Designing a minibinder against DNA recombination-mediator protein A

Target, DNA recombination-mediator protein A: MKWYTGVGSRETPANILKLMESVGFALASQGWTLRSGGAIGADQAFEKGMFRSVGYDQPYGWVPAEIYLPWAGYEDHHRDTHGGLNILPSYIKLEDERIAEGMAMAAHPAWEACKQGARKMHTRNVFQVLGKTLDQPSKMLIAWTRLDKHGNPKGGTATAIKLAQENGVEVFNLNKPEDYARIDKWIGGMK

Starting binder, 63 residues: MTKEEEVLEIAKSMTRAEMLEILMYYVGPPNEELSDEELREALRRDAEVVYNDVVDIYEEKEQ

Structure prediction before any mutation:
């Protein structure tokens, strides 16, 4: 099975959101399964593209996505449980949740400053990259983030990027011109 | 100026997306949809934690 992680900052610009939707559409058409987190902005742009490819009228059929939520109802994800599309923390083994929390803590430069809601969000990001059982990494991660003065990603999505890099997952940050060009060319070639 | 006052002043020029990104990074998403003013107050309330990130956004806009 081919998984990719589609995520990004809530600050993702509108033109990038349109590209993310196109990516979600094209990759679903090519047999890729989306891993994402349901957040408004980037996550939902990938999700929208995927649904445009497979059709919104399959309410009980499997769709090629795994949406890892930090809790039930997150970002209006009450709709569409297409054969387990929305993956709640209660569907995760407690031991895997504890391992994922340890990974999130290691990846977050300010973990000690975080409150529990943020810690749950960052822990959820681990599953977006490594899968429900933490042993099936995505083939690639496609995101958009702010970059600091050294070109390093900022914000919550940066923890997913760091984890992906540490596990050999190829990362494309659409805020980097080269990565943008590679993704744009790739999906344009699927015509 | 206190950190709280400075954060609140800078937050007046921030978008909802900028404010939410910082809040989600340290605090988590709100349980309900907040107004812009409520988001600014949430940043002010946690000013000690969010200060550097809020100032970073301000300085990036000054470039």
């Amino acid at each position: 099975m081919k998984w990719y992680t589609g995520v990004g900052s809530r600050e993702t610009p509108a033109n990038i959101l349109k590209l993310m939707e196109s990516v979600g559409f094209a990759l679903a058409s090519q047999g890729w399964t989306l891993r994402s987190g349901g957040a408004i902005g980037a996550d939902q742009a990938f999700e929208k593209g995927m649904f445009r490819s497979v059709g919104y009228d399959q309410p009980y059929g499997w769709v090629p996505a795994e949406i890892y939520l930090p809790w039930a109802g997150y970002e209006d994800h009450h709709r569409d449980t297409h054969g387990g599309l929305n993956i709640l923390p209660s569907y995760i083994k407690l031991e895997d949740e504890r391992i994922a929390e340890g990974m999130a803590m290691a990846a977050h430069p300010a973990w000690e400053a975080c409150k529990q809601g943020a810690r749950k969000m960052h822990t959820r990001n681990v599953f977006q990259v490594l899968g429900k059982t933490l042993d099936q990494p995505s083939k690639m991660l496609i995101a958009w983030t702010r970059l600091d003065k050294h070109g390093n990603p900022k914000g919550g999505t940066a923890t997913a990027i760091k984890l992906a890099q540490e596990n050999g997952v190829e990362v494309f940050n659409l805020n980097k011109p080269e990565d943008y060009a590679r993704i744009d060319k790739w999906i344009g070639g699927m015509k | 100026m206190t950190k709280e006052e400075e954060v609140l002043e800078i937050a007046k020029s921030m978008t909802r997306a900028e404010m939410l990104e910082i809040l989600m990074y340290y605090v988590g998403p709100p349980n309900e949809e907040l107004s812009d003013e409520e988001l600014r107050e949430a940043l002010r309330r946690d000013a000690e934690v969010v200060y550097n990130d809020v100032v970073d956004i301000y300085e990036e806009k000054e470039q």

The target site combines loop residues, including Ser9, Arg10, Glu11, Trp71, Glu75, His108, Lys115, Arg146 and Lys154, with helical residues such as Ala113, Ala118, Met121 and His122. The binder faces it mainly with helix 2. All structures and effects here come from computation, and none has been confirmed by experiment. Each mutant is built on and compared with the reference, the best design so far.

Problem: Binder loop residue Glu48 has no stable contact with the target. What does E48D do?

Solution: Predicted affinity is essentially unchanged, and the reference stays. Asp48 keeps the charge and likewise finds no partner.

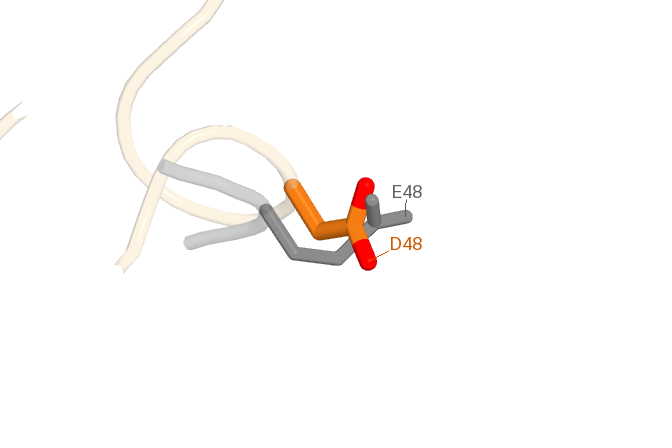
E48D, with no target residue near enough to draw; close-ups show old side chains in gray, new ones in orange and target residues in blue. The close-ups each come from a single predicted structure, whose polar contacts are dashed; the text goes by what most predictions agree on, which may be fewer bonds.

Problem: Met24, in binder helix 2, rests against target Arg10. How does M24K fare?

Solution: The mutant is inferior by the score and is dropped. It yields no reliable binding arrangement, possibly because lysine brings a positive charge next to Arg10.

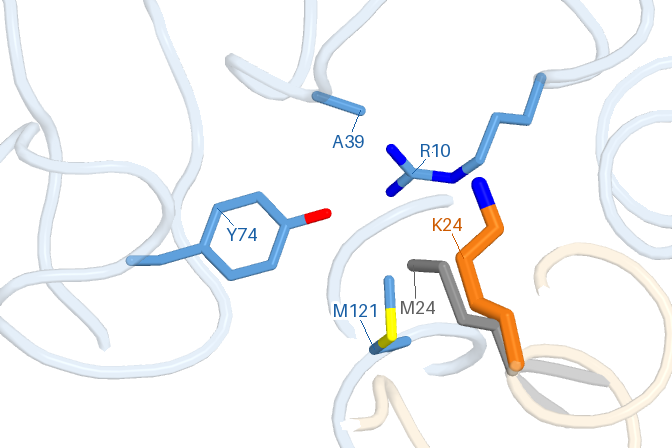
M24K with target Arg10, Ala39, Tyr74 and Met121.

Problem: What if the same Met24, lying against Arg10, undergoes M24D?

Solution: Predicted affinity rises, and this mutant becomes the reference. Asp24 forms a salt bridge with target Arg10 and packs against both it and Met121. Together with the lysine result, this suggests that complementing the arginine's charge matters here.

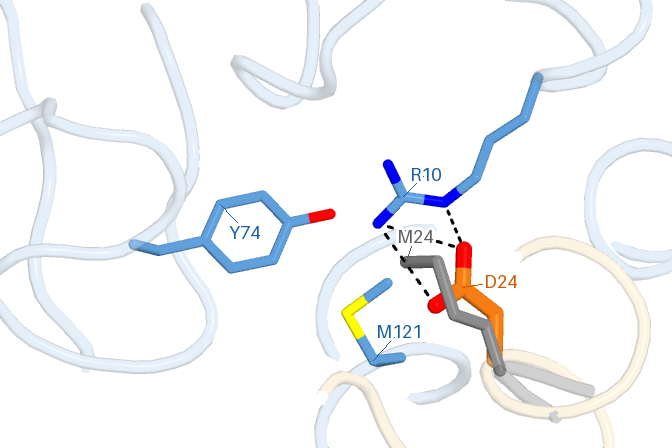
M24D with target Arg10, Tyr74 and Met121.

Problem: Asp46, in binder helix 3, makes a salt bridge with target Lys115. What is the effect of D46N?

Solution: The mutation is predicted to be neutral and is not kept. Asn46 hydrogen-bonds to Lys115, so an uncharged polar partner appears to serve about as well.

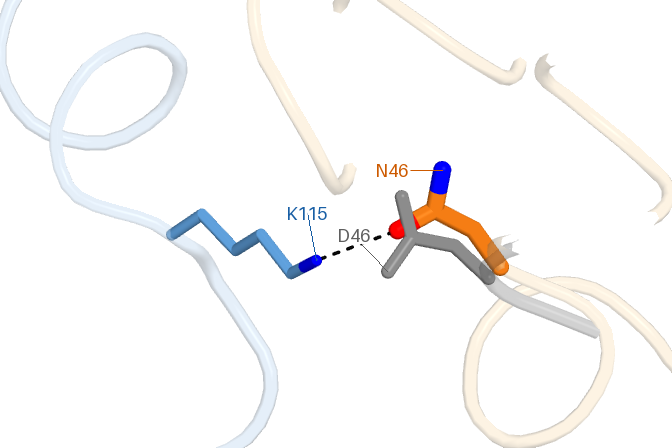
D46N with target Lys115.

Problem: In binder helix 2, Ala17 touches target Glu11, and Val27 shares a backbone hydrogen bond with target Ala118. What follows from A17H with V27E?

Solution: Predicted affinity falls, so the reference stands. His17 packs against Arg10 and Glu11 and hydrogen-bonds to the Arg10 backbone, while Glu27 keeps its backbone bond and adds a salt bridge to Lys115. These favorable-looking contacts do not explain the decline, and neither mutation can be singled out.

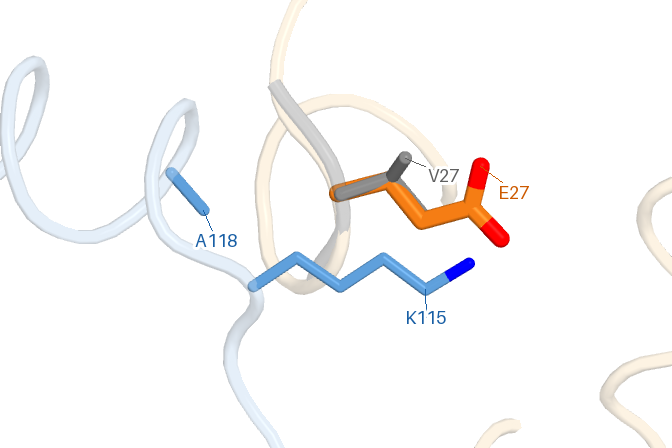
V27E with target Lys115 and Ala118.

Problem: Binder loop residue Glu32 makes no lasting target contact. How does E32S compare?

Solution: The two designs are about level by the score, and Glu32 stays. Ser32 also lacks a partner, and the loss of packing between binder Glu21 and target Glu11 has no evident cost.

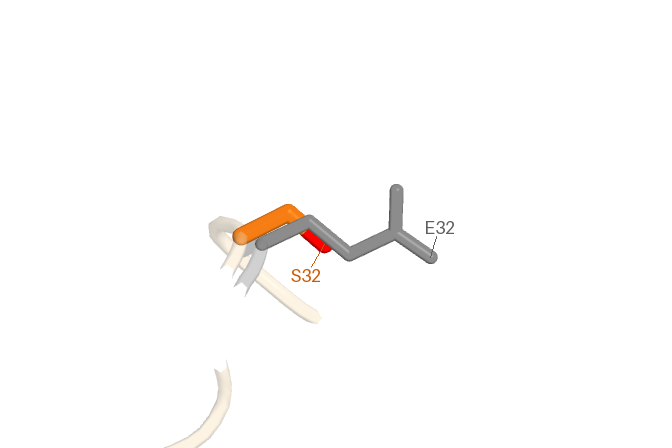
E32S, with no target residue near enough to draw.

Problem: Binder loop residue Pro29 lies against target Trp71, Tyr74 and Met121, while Glu48 has no steady partner. What do P29G and E48D do together?

Solution: The pair is predicted to be beneficial and is carried forward. Gly29 only grazes Trp71, Gly117 and Met121, and Asp48 remains unpaired. Elsewhere, binder Glu21 loses its packing with target Glu11, and binder Glu32 now meets target Glu75. Since E48D alone was neutral, P29G is the likelier cause, perhaps by letting the loop settle differently.

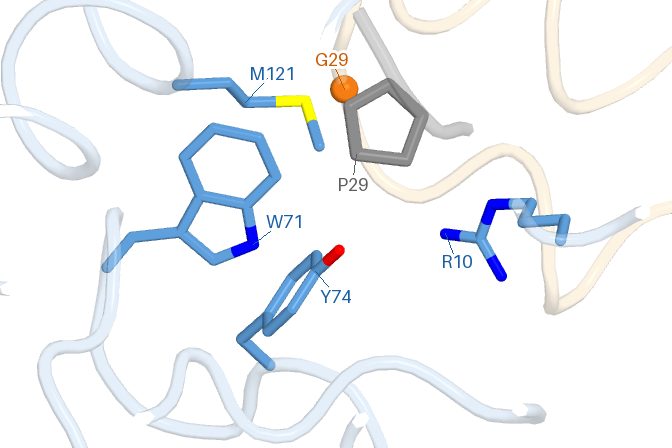
P29G with target Arg10, Trp71, Tyr74 and Met121.

Problem: Binder Glu32 now packs against target Glu75 and hydrogen-bonds to its backbone, with the two negative charges close together. What does E32S do in this setting?

Solution: The mutant is superior by the score and becomes the reference. Ser32 hydrogen-bonds to Glu75, probably keeping a polar link while relieving repulsion. That would explain why the same mutation made no difference when position 32 had no contact with Glu75.

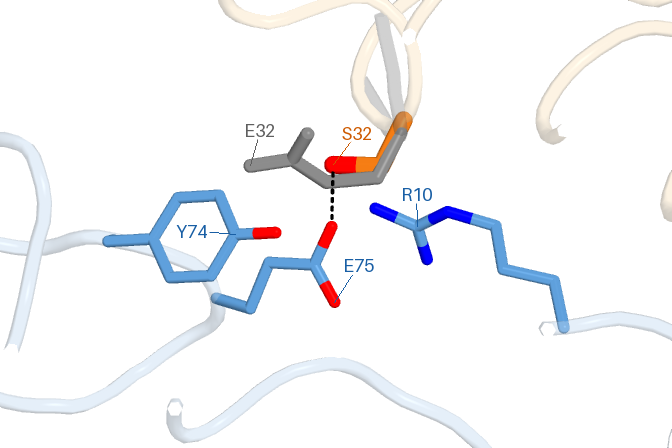
E32S with target Arg10, Tyr74 and Glu75.

Problem: In binder helix 2, Leu20 packs against target Arg10, and Asp24 pairs with that arginine and touches Met121. How does L20Y with D24E fare?

Solution: Predicted affinity falls sharply, and both are discarded. Tyr20 still contacts Arg10. Glu24 keeps the salt bridge and hydrogen-bonds to target Tyr74, but also comes near the negative Glu75, while binder Glu18 loses its salt bridge to target Arg146. Repulsion or crowding around Arg10 may be responsible, though the two mutations are not tested separately.

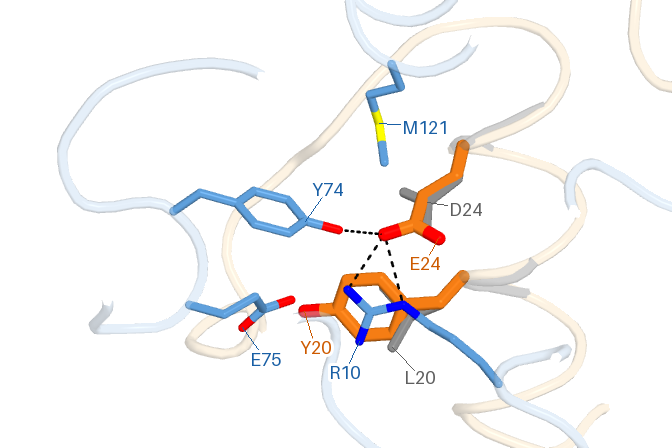
D24E and L20Y with target Arg10, Tyr74, Glu75 and Met121.

Problem: Binder Asp24 engages target Arg10 and Met121, loop residue Val49 touches target Ala113, and Asp56 in helix 4 has no stable contact. What comes of D24I, V49I and D56N?

Solution: The combination is predicted to be strongly deleterious and is dropped. The model cannot place this binder with confidence. Losing the charge that pairs with Arg10 is a plausible cause, but the other mutations may contribute.

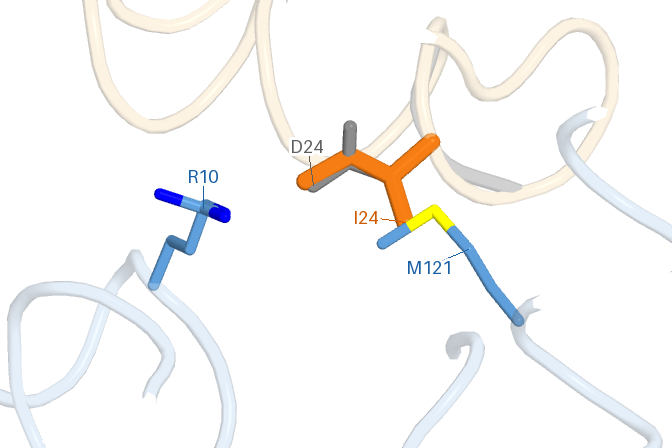
D24I with target Arg10 and Met121.

Problem: Arg45, in binder helix 3, has no steady target partner. What is the effect of R45E?

Solution: The mutant is inferior by the score, so Arg45 stays. Glu45 has no partner either, and the contacts offer no explanation. Reversing the charge might disturb interactions within the already acidic binder.

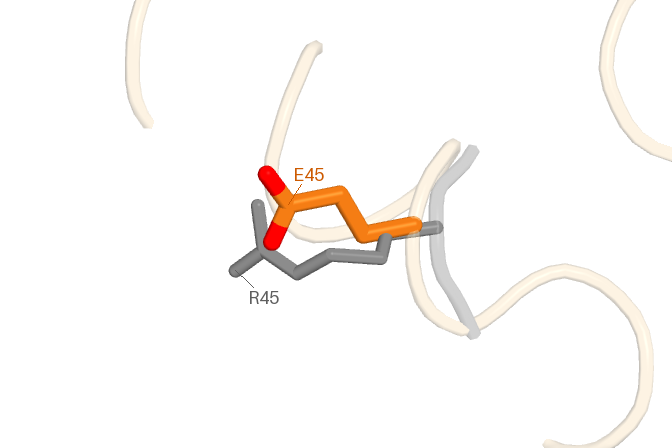
R45E, with no target residue near enough to draw.

Problem: Binder Asp46 still forms its salt bridge with target Lys115. What does D46N do on the present reference?

Solution: Predicted affinity again holds steady, and the reference is retained. This time Asn46 only brushes Lys115, which suggests that the salt bridge contributes little on balance.

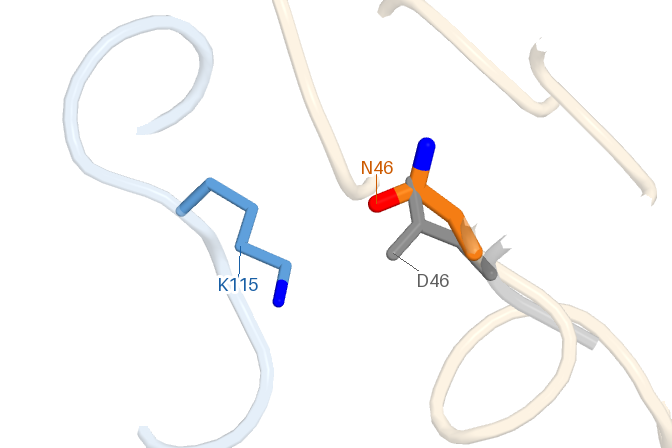
D46N with target Lys115.

Problem: Binder Asn31, in a loop, and Glu62, in helix 4, lack stable target contacts, while Asp46 pairs with Lys115. How do N31F, D46N and E62Q fare together?

Solution: Predicted affinity rises, and all three enter the reference. Phe31 and Gln62 make no lasting contact, and Asn46 hydrogen-bonds to Lys115. That lysine also gains a salt bridge from binder Asp48 and packing from Val49, while binder Val27 adds a backbone hydrogen bond to target Gly117. The benefit may come from this rearrangement. D46N alone was neutral, and no single mutation can be credited.

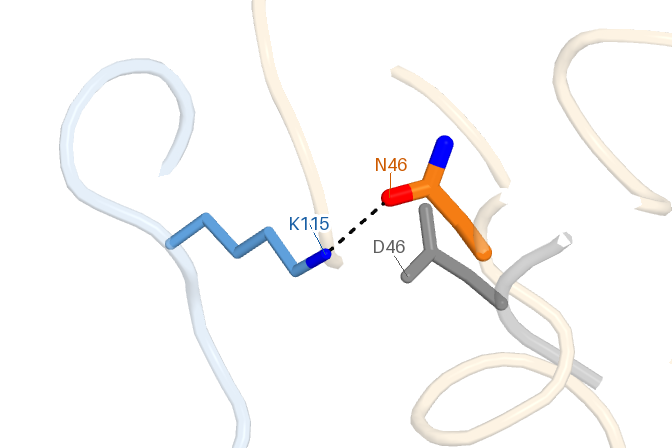
D46N with target Lys115.

Problem: Binder Gly29 makes only light contact with target Trp71 and Met121. What does G29I do?

Solution: The mutation is predicted to be deleterious, and glycine stays. Ile29 touches those residues just as lightly. Binder Val27 gains packing against Lys115 but loses its bond to Gly117, and Asn46 and Asp48 lose their polar links to Lys115. A branched side chain, perhaps like the original proline, may restrict a loop that fits better when flexible.

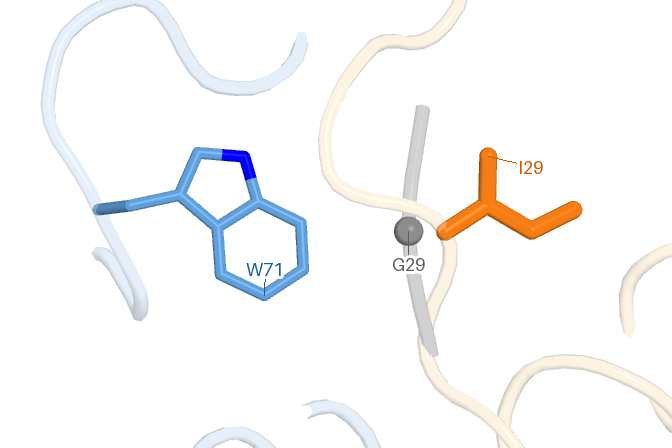
G29I with target Trp71.

Problem: Tyr25, in binder helix 2, packs against target His108, His122, Gly155 and Gly156, and its backbone hydrogen-bonds to His122. How does Y25D compare?

Solution: The mutant is roughly equal by the score and is not adopted. Asp25 hydrogen-bonds to both histidines and keeps the backbone bond and the Gly156 contact. Binder Tyr26 gains packing with target His108, Val49 with Ala113, and Asp56 a salt bridge with Lys154, while Asp48 loses its bridge to Lys115. The new contacts seem to offset the loss of the ring.

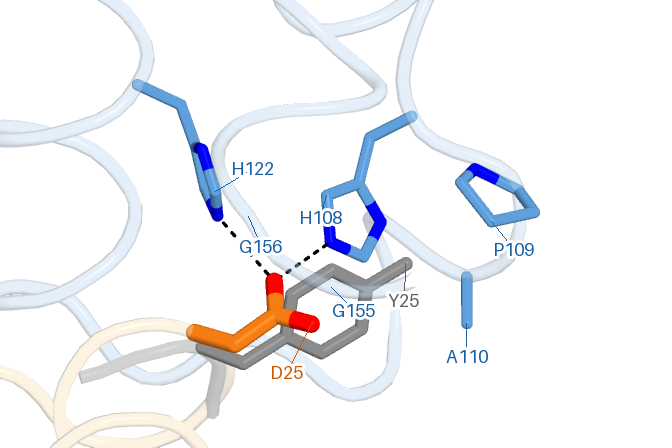
Y25D with target His108, Pro109, Ala110, His122, Gly155 and Gly156.

The best design carries M24D, P29G, N31F, E32S, D46N, E48D and E62Q. It is far superior to the start by the score, and its interface is predicted with confidence.

Final binder: MTKEEEVLEIAKSMTRAEMLEILDYYVGGPFSELSDEELREALRRNADVVYNDVVDIYEEKQQ

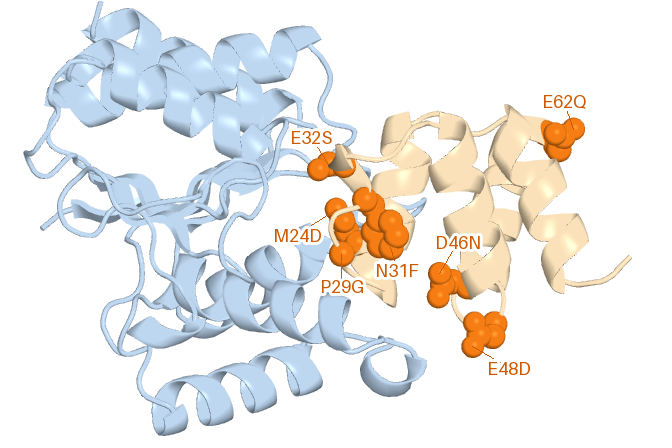
The final complex, with the target in pale blue, the binder in pale orange and side chains that differ from the start as orange spheres.

The predictions favor an interface carried by binder helix 2. Around target Arg10, they favor a short acidic side chain at position 24, with Leu20 packing alongside and Glu21 hydrogen-bonding to target Ser9 and the Arg10 backbone. Position 25 faces target His108 and His122 and accepts either tyrosine packing or aspartate hydrogen bonds. Binder Tyr26 and Val27 use their backbones to hold target Lys115, Gly117 and Ala118.

In the following binder loop, the predictions favor glycine at 29 and a small, uncharged hydrogen-bonding residue at 32, opposite target Glu75. Target Lys115 is met by binder Asn46, Asp48 and Val49, though position 46 needs no charge, and binder Glu60 pairs with target Arg146 and Lys154.

The predictions disfavor lysine at 24, isoleucine at 29, glutamate at 45 and an acid close to target Glu75. They also weigh against enlarging positions 20 and 24 together, combining His17 with Glu27, and combining Ile24, Ile49 and Asn56.